Antibody Fv variants against a putative lipoprotein

The target was a putative lipoprotein from Enterobacterales: MKRTPVMLLLAAALSGCAGAPEYTKVVAAPAPPGYAGIWTSTTPQKALISPEAVASLIISRSGTTLDCRSWQRTIIRPGKLTARDARLYNINEKNELSALRLDRDVLHYGNLTLQRSASPTAQCQPFISGQGDNWVFSAAAPTAKVPGSGAHKKTGVVR

The starting Fv, with heavy (H:) and light (L:) chains each numbered sequentially: VH: QVQLVQSGAEVKKPGASVKVSCKASGYTSTSPFINWMRQAPGQGLEWMGWILQIFSSITYADKFQGRVTFTLDTSISTAYMELSRLRSDDTAVYYCARANEYDYTSGLDKWGQGTLVTVSS VL: DVVMTQSPLSLPVTLGQPASISCRSSQSLLDSPGINVLHWYLQKPGQSPQLLIYLVSNRDWGVPDRFSGSGSGTDFTLKISRVEAEDVGVYYCMQYLNGRFTFGQGTKLEIK

The two are predicted to dock like this:
């Protein structure tokens, strides 16, 4: 009799429902020392959809976040810092958890490694307002249809 | 109204360990963020590291890595710093301090009274 | 590690005169949100350190307005417009860029 597979199926079903994170119920935890800022990929990474894709995570001091990824279009994911099993995560509006760890000036974000940046990318700028520690992240995606749209050509940098 | 009360002065021999306690009173915090500093006689302040309970996150200054351990007992609102393999140049006043639990960047606004640790043969 | 260098290390001042303390970092303290993560502490004789100014220029609760802080990047200044007897002690700048803290060496302010 193959009793083990049946017991595993029952346990898997229960674990799939139990402990599921709920973004809407999480209260953002304040960013730990050194985490607030703009964190951007500077090299191609296997975890990105393309070698040309750029991922950013913007972290406010209050622990609200914005995951902003740009390739052919820009996709944003609002998020919150939270603890799970006494470890630091970003939880996004899709209830996806990504582990966070700061190693001096390198932020490990899920399977990405990000570097601190002085400013957002041109593609991410429209979704970020405020200055200093008063950042506000837009929930709207007004220019998400076409990556590198000229709507925010402040730098003059050719991509 | 938050006060940090540290354990009393200690005299230790080289090679021993010391454990300094830091008890918070007058305010209950669910997410303590405690920094540890020391000050050798006639010298400046030196940061030893911090502990942040909510994420089980600890950072030790490189100088103390491998000799210092931070722990928390949240049931009695007490943080501990243990320094092992003591040497005479570990003679110092040891301080605990906290930052604002809602904004870690606003500085260390509450300090304990300090604990003198003397290491002599 | 970020090294913090204060000057002067000893500052004798006549009562009622201004005082100025410099703090220089080995790298810019301006983080990505555009905030310089630099604080000032005062340790009066026989006391624990106390927060004086946070984030360059913000006075902590109860700090007199004769204290002011300024600077950006690598160069920061604490000013006392008119020194009083209660201002005697050792002044420290501190940075915590990237979640690791460093103090300056301290500036001992004394009344001549």
């Amino acid at each position: 009799m193959k009793r083990t597979p049946v017991m595993l199926l029952l346990a898997a079903a229960l674990s799939g429902c139990a402990g599921a994170p709920e973004y809407t119920k999480v209260v953002a935890a304040p960013a730990p020392p050194g985490y607030a800022g703009i964190w951007t990929s500077t090299t191609p990474q296997k975890a990105l959809i393309s070698p040309e894709a750029v991922a950013s995570l913007i972290i406010s001091r209050s622990g609200t976040t914005l995951d902003c990824r740009s390739w052919q279009r820009t996709i944003i994911r609002p998020g919150k810092l939270t603890a799970r099993d006494a470890r630091l995560y970003n939880i996004n509006e899709k209830n996806e958890l990504s582990a966070l760890r700061l190693d001096r000036d390198v932020l490990h974000y899920g399977n990405l490694t990000l570097q601190r940046s002085a400013s957002p990318t041109a593609q991410c700028q429209p979704f970020i307002s405020g200055q200093g520690d008063n950042w506000v992240f837009s929930a709207a995606a007004p220019t998400a249809k076409v990556p590198g749209s000229g709507a925010h050509k402040k730098t003059g940098v050719v991509r | 109204q938050v006060q940090l009360v540290q354990s009393g002065a200690e005299v230790k021999k080289p090679g021993a360990s010391v454990k300094v306690s830091c008890k918070a009173s007058g305010y209950t915090s669910t997410s303590p963020f405690i920094n540890w500093m020391r000050q050798a006689p006639g010298q400046g302040l030196e940061w030893m590291g911090w502990i942040l309970q909510i994420f089980s996150s600890i950072t030790y200054a490189d100088k103390f890595q491998g000799r210092v351990t931070f722990t928390l007992d949240t049931s009695i609102s007490t943080a501990y710093m243990e320094l092992s393999r003591l040497r005479s140049d570990d003679t110092a006043v040891y301080y605990c301090a906290r930052a604002n639990e809602y904004d870690y960047t606003s500085g260390l606004d509450k300090w304990g009274q300090g604990t003198l640790v003397t290491v002599s043969s | 590690d970020v090294v913090m260098t204060q000057s002067p290390l000893s500052l004798p001042v006549t009562l009622g005169q201004p005082a100025s303390i410099s703090c220089r970092s080995s790298q810019s303290l301006l983080d990505s949100p555009g905030i310089n993560v630099l604080h000032w502490y005062l340790q009066k004789p026989g006391q624990s350190p106390q927060l004086l100014i946070y984030l360059v220029s913000n006075r902590d609760w109860g700090v007199p307005d004769r204290f002011s802080g300024s600077g950006s990047g690598t160069d920061f200044t604490l000013k006392i417009s008119r020194v009083e007897a209660e201002d005697v002690g050792v002044y420290y700048c501190m940075q915590y860029l990237n979640g690791r803290f460093t103090f300056g060496q301290g500036t001992k302010l004394e009344i001549k």

Nothing was measured experimentally; all structures and binding effects are computational predictions.

Round 1 combined H:F33->E in CDR-H1 with L:P33->L in CDR-L1. The variant was predicted to bind less tightly than the starting design. H:F33 had rested on target P33, and L:P33 on target A36, G37 and W135. A carboxylate is a poor partner for a proline ring, but the variant could not be placed reliably, and neither mutation could be blamed alone.

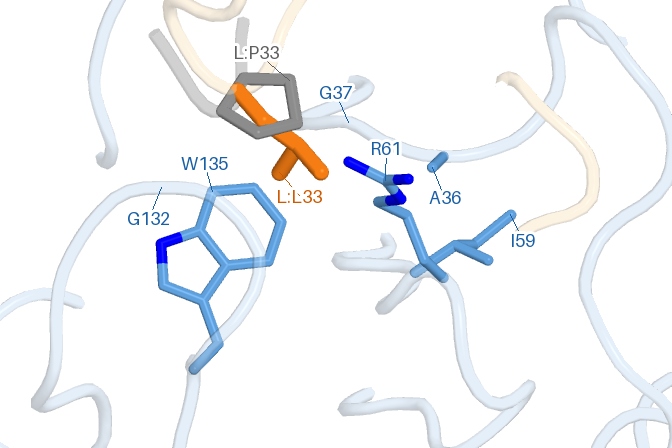
L:P33->L overlaid on the earlier pose, with the old side chain gray, the new one orange and target residues, including A36, G37 and W135, blue. Here and below, any dashes link polar atoms that lie close in one sampled model; a bond that most other predictions lack is treated as absent in the text.

Round 2 tested L:P33->L by itself. Its predicted binding outlook was negative, and the starting design remained the current lead. No dependable pose emerged. Proline restricts the backbone, so its removal may have loosened the loop facing target A36, G37 and W135 in this background.

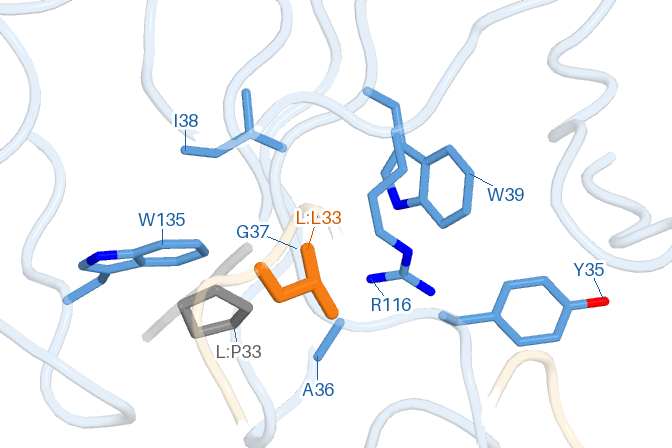
L:P33->L overlaid on the earlier pose, near target A36, G37, I38 and W135.

Round 3 introduced H:F55->R, L:L55->T and L:N98->D. The computed consequence was weaker binding, and the set was dropped. H:F55 in CDR-H2 had lain against target A29, P32, A83 and L88, L:N98 had hydrogen-bonded to target R116, and L:L55 had made no lasting contact. Arginine plausibly suited that nonpolar patch poorly, although the new pose was uncertain and the effects were inseparable.

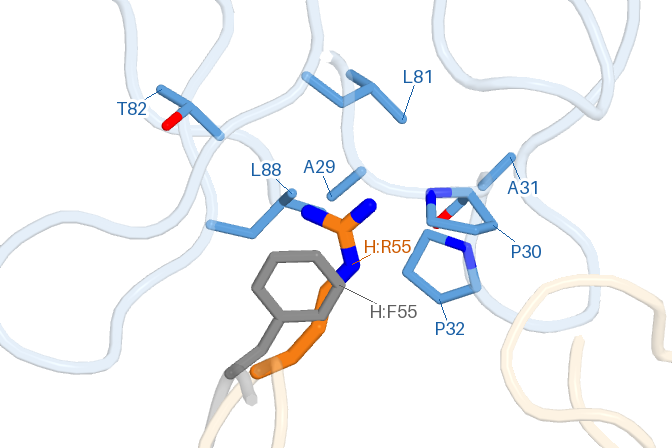
H:F55->R overlaid on the earlier pose, near target A29, P32 and L88.

Round 4 made H:Y102->H in CDR-H3. The prediction read as a probable gain in affinity, and the variant became the current lead. The tyrosine had only grazed target P30, and the smaller histidine held no steady contact, so the contacts did not explain the gain.

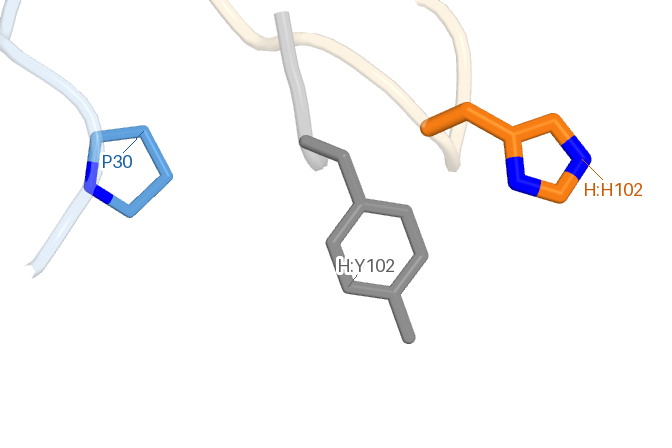
H:Y102->H beside target P30.

Round 5 applied L:P33->L to the new lead. Modelled binding was on par with the current lead, which was retained. Proline had touched target I38 and W135 and shared a backbone hydrogen bond with target G132. Leucine lay against target A36, G37, R61, G132 and W135 without that bond, so broader packing may have offset its loss.

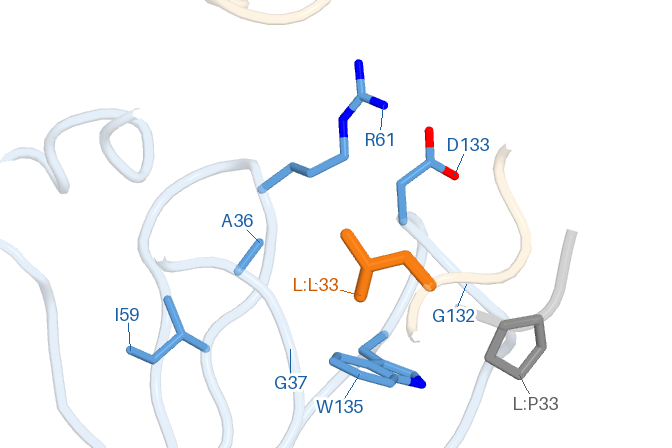
L:P33->L near target A36, G37, R61, G132 and W135, with the old binder overlaid on the new pose.

Round 6 made H:D103->Y in CDR-H3. Predicted engagement of the target waned sharply, and aspartate was kept. It had formed a salt bridge with target R61, which a neutral tyrosine cannot reproduce. Losing that charge pair was a likely cause, though the variant had no trustworthy pose to inspect.

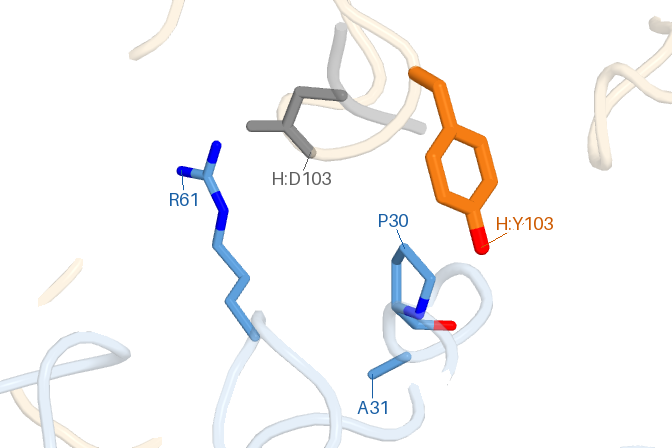
H:D103->Y overlaid on the earlier pose, near target P30, A31 and R61.

Round 7 paired H:L52->I with H:Y104->M. The variant was expected to bind far less tightly than the current lead and was discarded. H:L52 had covered target P32, and H:Y104 target P30. The new arrangement was unresolved, but either a branch nearer the backbone or the loss of a flat ring could have spoiled the fit against these prolines.

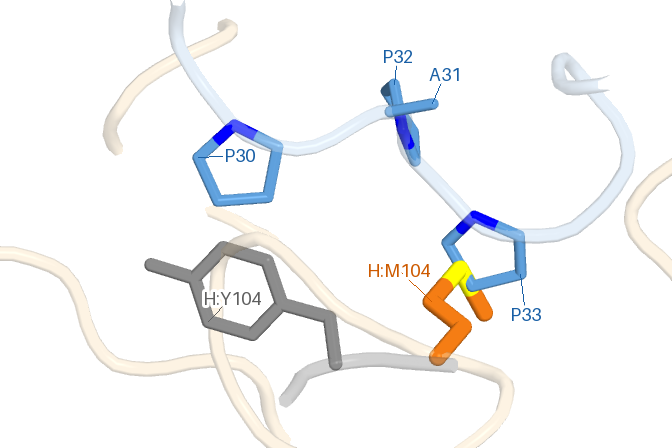
H:Y104->M overlaid on the earlier pose, along target P30, A31, P32 and P33.

Round 8 made H:F33->L. The computed outlook was positive, and leucine was carried forward. Both side chains packed against target P33, while elsewhere L:P33 lost its backbone hydrogen bond to target G132. Leucine may have supplied nonpolar contact with less crowding, but the contacts alone did not account for the improvement.

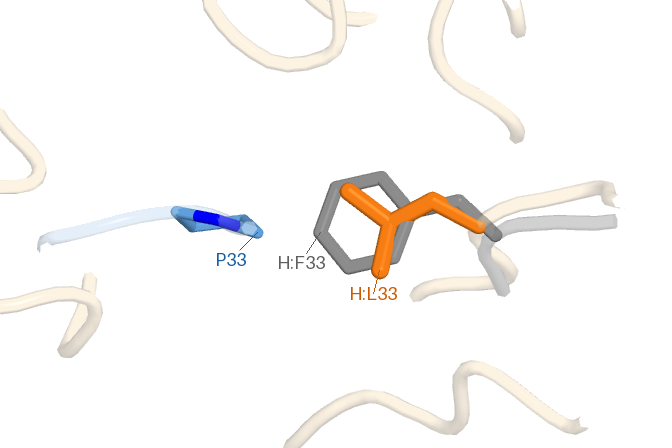
H:F33->L against target P33.

Round 9 combined H:W50->I, H:F55->M and H:E101->I. In consequence, predicted binding worsened greatly, and the current lead stood. H:W50 had met target P33, H:F55 had occupied the patch around target A83 and L88, and H:E101 had brushed target P30. Removing both aromatic rings from CDR-H2 may have cost much of its packing, but no reliable pose was available to apportion the loss.

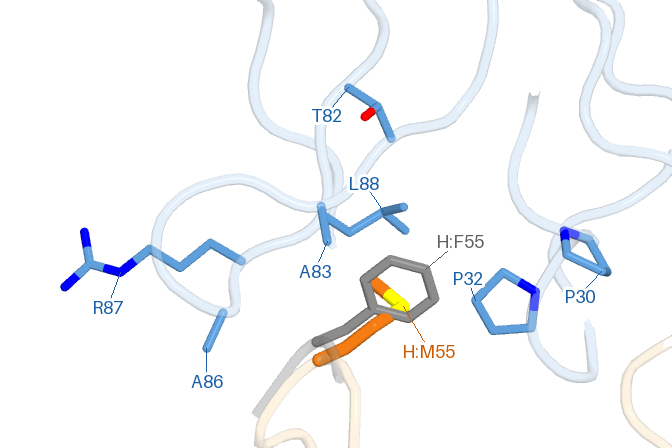
H:F55->M overlaid on the earlier pose, near target P32, A83 and L88.

Round 10 made H:F55->Y. The model indicated a probable gain in affinity, making this the current lead. The ring kept target P32, A83 and L88 but left A29. As the pose shifted, L:D31 gained a backbone hydrogen bond to target R116, and L:I35 moved from target D133 to G132. The benefit may therefore have come from repositioning the binder.

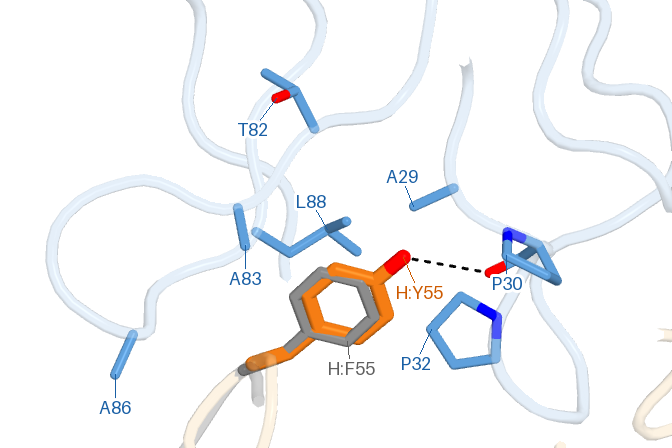
H:F55->Y among target A29, P32, A83 and L88.

Round 11 tried L:P33->L in this background. The binder was predicted to be looser than the current lead, so proline stayed. Leucine kept target W135, exchanged I38 for A36, G37 and R61, and formed a backbone hydrogen bond with G132. The pose moved, adding some light-chain packing but removing other contacts, including the bond from L:D31 to target R116. Leucine's value apparently depended on how the surrounding loop settled.

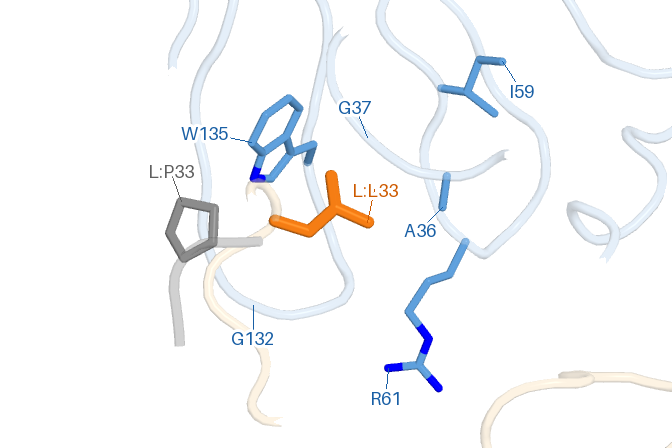
L:P33->L near target A36, G37, G132 and W135, with the old binder overlaid on the new pose.

Round 12 brought together H:L33->Y, H:D103->Y and L:S32->W. Modelled engagement waned, and none was kept. H:Y33 still met target P33, and L:W32 reached beyond target W135 to G37, I38, I58 and I128. H:Y103 lay on target P30, giving up the salt bridge to target R61, and H:T105 lost its hydrogen bond to that arginine. In the shifted pose H:S56 also lost its bonds to target A86. The added packing and a new bridge from L:D31 to target R61 seemingly failed to compensate.

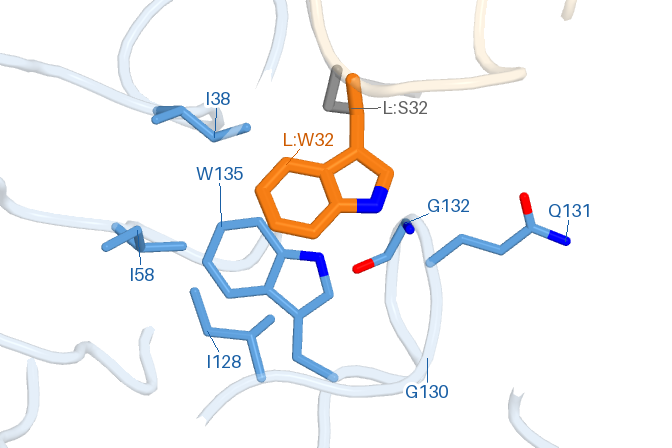
L:S32->W among target I38, I58, I128 and W135.

Round 13 made L:L97->Y in CDR-L3. This variant was expected to bind less tightly than the current lead and was set aside. Leucine had skimmed target R116, whereas tyrosine found no stable partner. The cost was perhaps indirect: L:D31, L:S32 and L:N98 lost contacts with target R116, W135 and R104 respectively, although L:I35 and L:Y96 gained others.

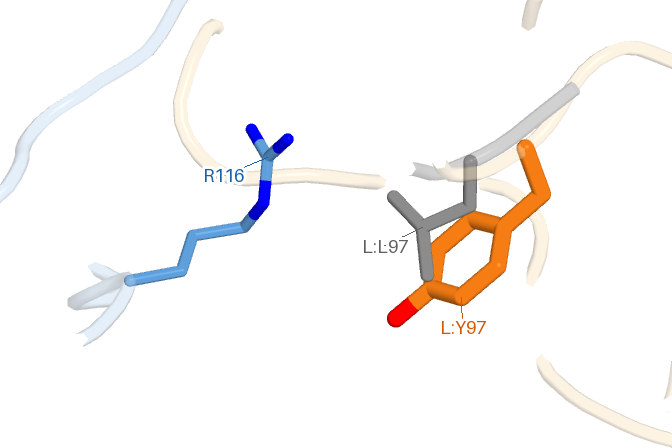
L:L97->Y beside target R116.

Round 14 combined H:Y55->F, L:P33->L and L:Y96->E. The predicted outlook was positive, and all three entered the current lead. H:F55 regained target A29. L:L33 packed against target A36, G37, S60 and W135, with a backbone hydrogen bond to W135, while L:E96 gave up the tyrosine's faint contact with target G34. Nearby, L:S32 bonded to the backbone of target I38, though losses included the salt bridge from L:D1 to target R104. Since the first two mutations had not been favored singly, the gain may have reflected L:E96 or the combination.

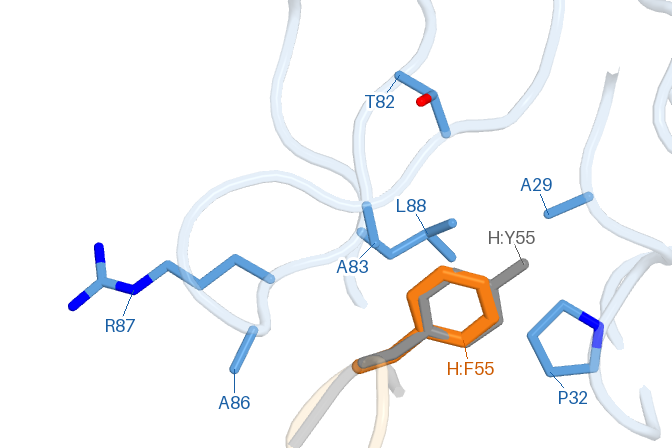
H:Y55->F among target A29, P32, A83 and L88.

Round 15 paired H:P32->N with L:V37->Y. Computed binding improved as a result, and both were carried forward. Neither original residue had steadily touched the target, nor did H:N32. The longer L:Y37 reached target R61, whose flat guanidinium group can pack well against an aromatic ring. H:T105 also gained packing on target P33, and L:L33 on target I38. Tyrosine offered the visible explanation, but asparagine could have contributed by relaxing CDR-H1.

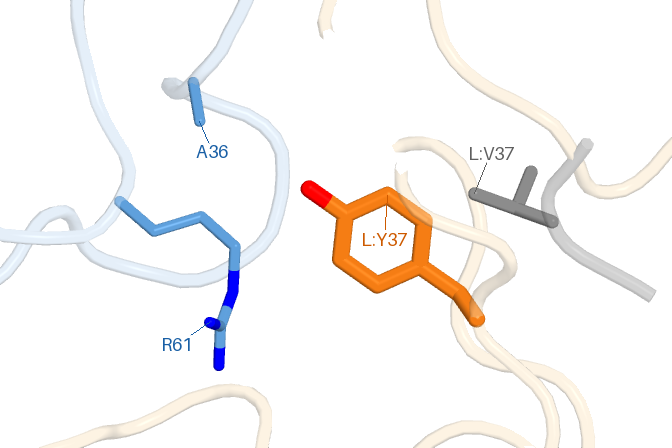
L:V37->Y beside target A36 and R61.

Round 16 made L:N98->E. The binder was predicted to be on par with the current lead, so asparagine stayed. Its hydrogen bond to target R116 became a salt bridge, but the new carboxylate also sat near target D105, and L:L33 lost a backbone bond to target G132. These effects may have cancelled.

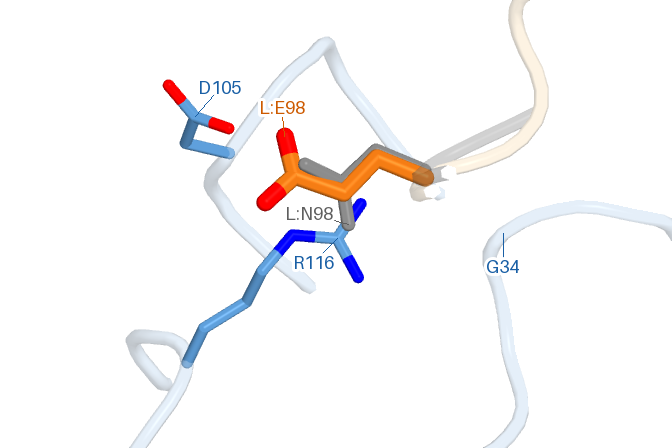
L:N98->E near target G34, D105 and R116.

Round 17 introduced H:I54->V, H:E101->M and L:I35->L. The prediction read as a large loss in affinity, and the set was rejected. The shorter H:V54 scarcely reached target A83, L:L35 kept target R61 but lost G132, and H:M101 pressed on target P32 and P33 where glutamate had only grazed P30. The pose shifted, breaking the H:D103 salt bridge and H:T105 hydrogen bond to target R61. Those losses probably outweighed the new packing, though no single mutation could be held responsible.

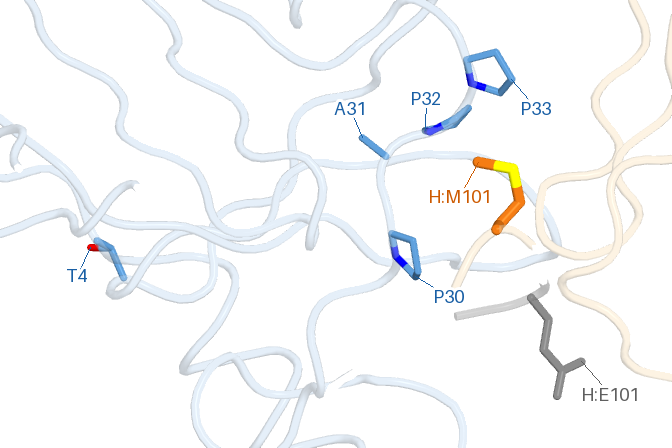
H:E101->M near target P30, A31, P32 and P33.

The best design overall was the round 15 variant: VH: QVQLVQSGAEVKKPGASVKVSCKASGYTSTSNLINWMRQAPGQGLEWMGWILQIFSSITYADKFQGRVTFTLDTSISTAYMELSRLRSDDTAVYYCARANEHDYTSGLDKWGQGTLVTVSS VL: DVVMTQSPLSLPVTLGQPASISCRSSQSLLDSLGINYLHWYLQKPGQSPQLLIYLVSNRDWGVPDRFSGSGSGTDFTLKISRVEAEDVGVYYCMQELNGRFTFGQGTKLEIK

It was predicted to bind far better than the start, with a confidently modelled interface, and differed by H:P32->N, H:F33->L, H:Y102->H, L:P33->L, L:V37->Y and L:Y96->E.

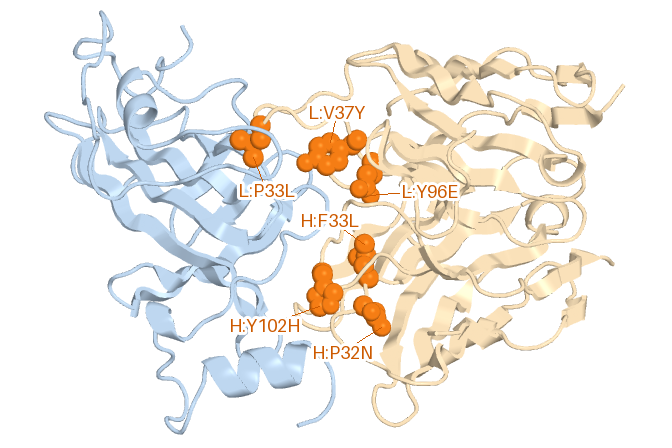
The final complex, with the target pale blue, the binder pale orange and side chains that differ from the start as orange spheres.

The predictions favored nonpolar cover for the target's proline-rich loop: H:L33 and H:W50 on target P33, H:L52 on target P32, and H:Y104 on target P30. The patch around target A83 and L88 suited phenylalanine or tyrosine at H:55, flanked by H:I54 packing and H:S56 hydrogen bonds to target A86. Target R61 was best served by an acidic H:D103, a hydrogen-bonding H:T105, and packing from L:I35 and L:Y37. A small polar L:S32 and a nonpolar residue at L:33 fitted the surface at target I38 and W135, although leucine there was favored only in combination. Target R116 accepted either asparagine or glutamate at L:98.

The predictions disfavored variants that put charge on the nonpolar patches, removed the rings at H:50, H:55 or H:104, or placed tyrosine at L:97, though only the last of these was tested alone. They repeatedly disfavored giving up the salt bridge from H:D103 to target R61, even in return for more packing elsewhere.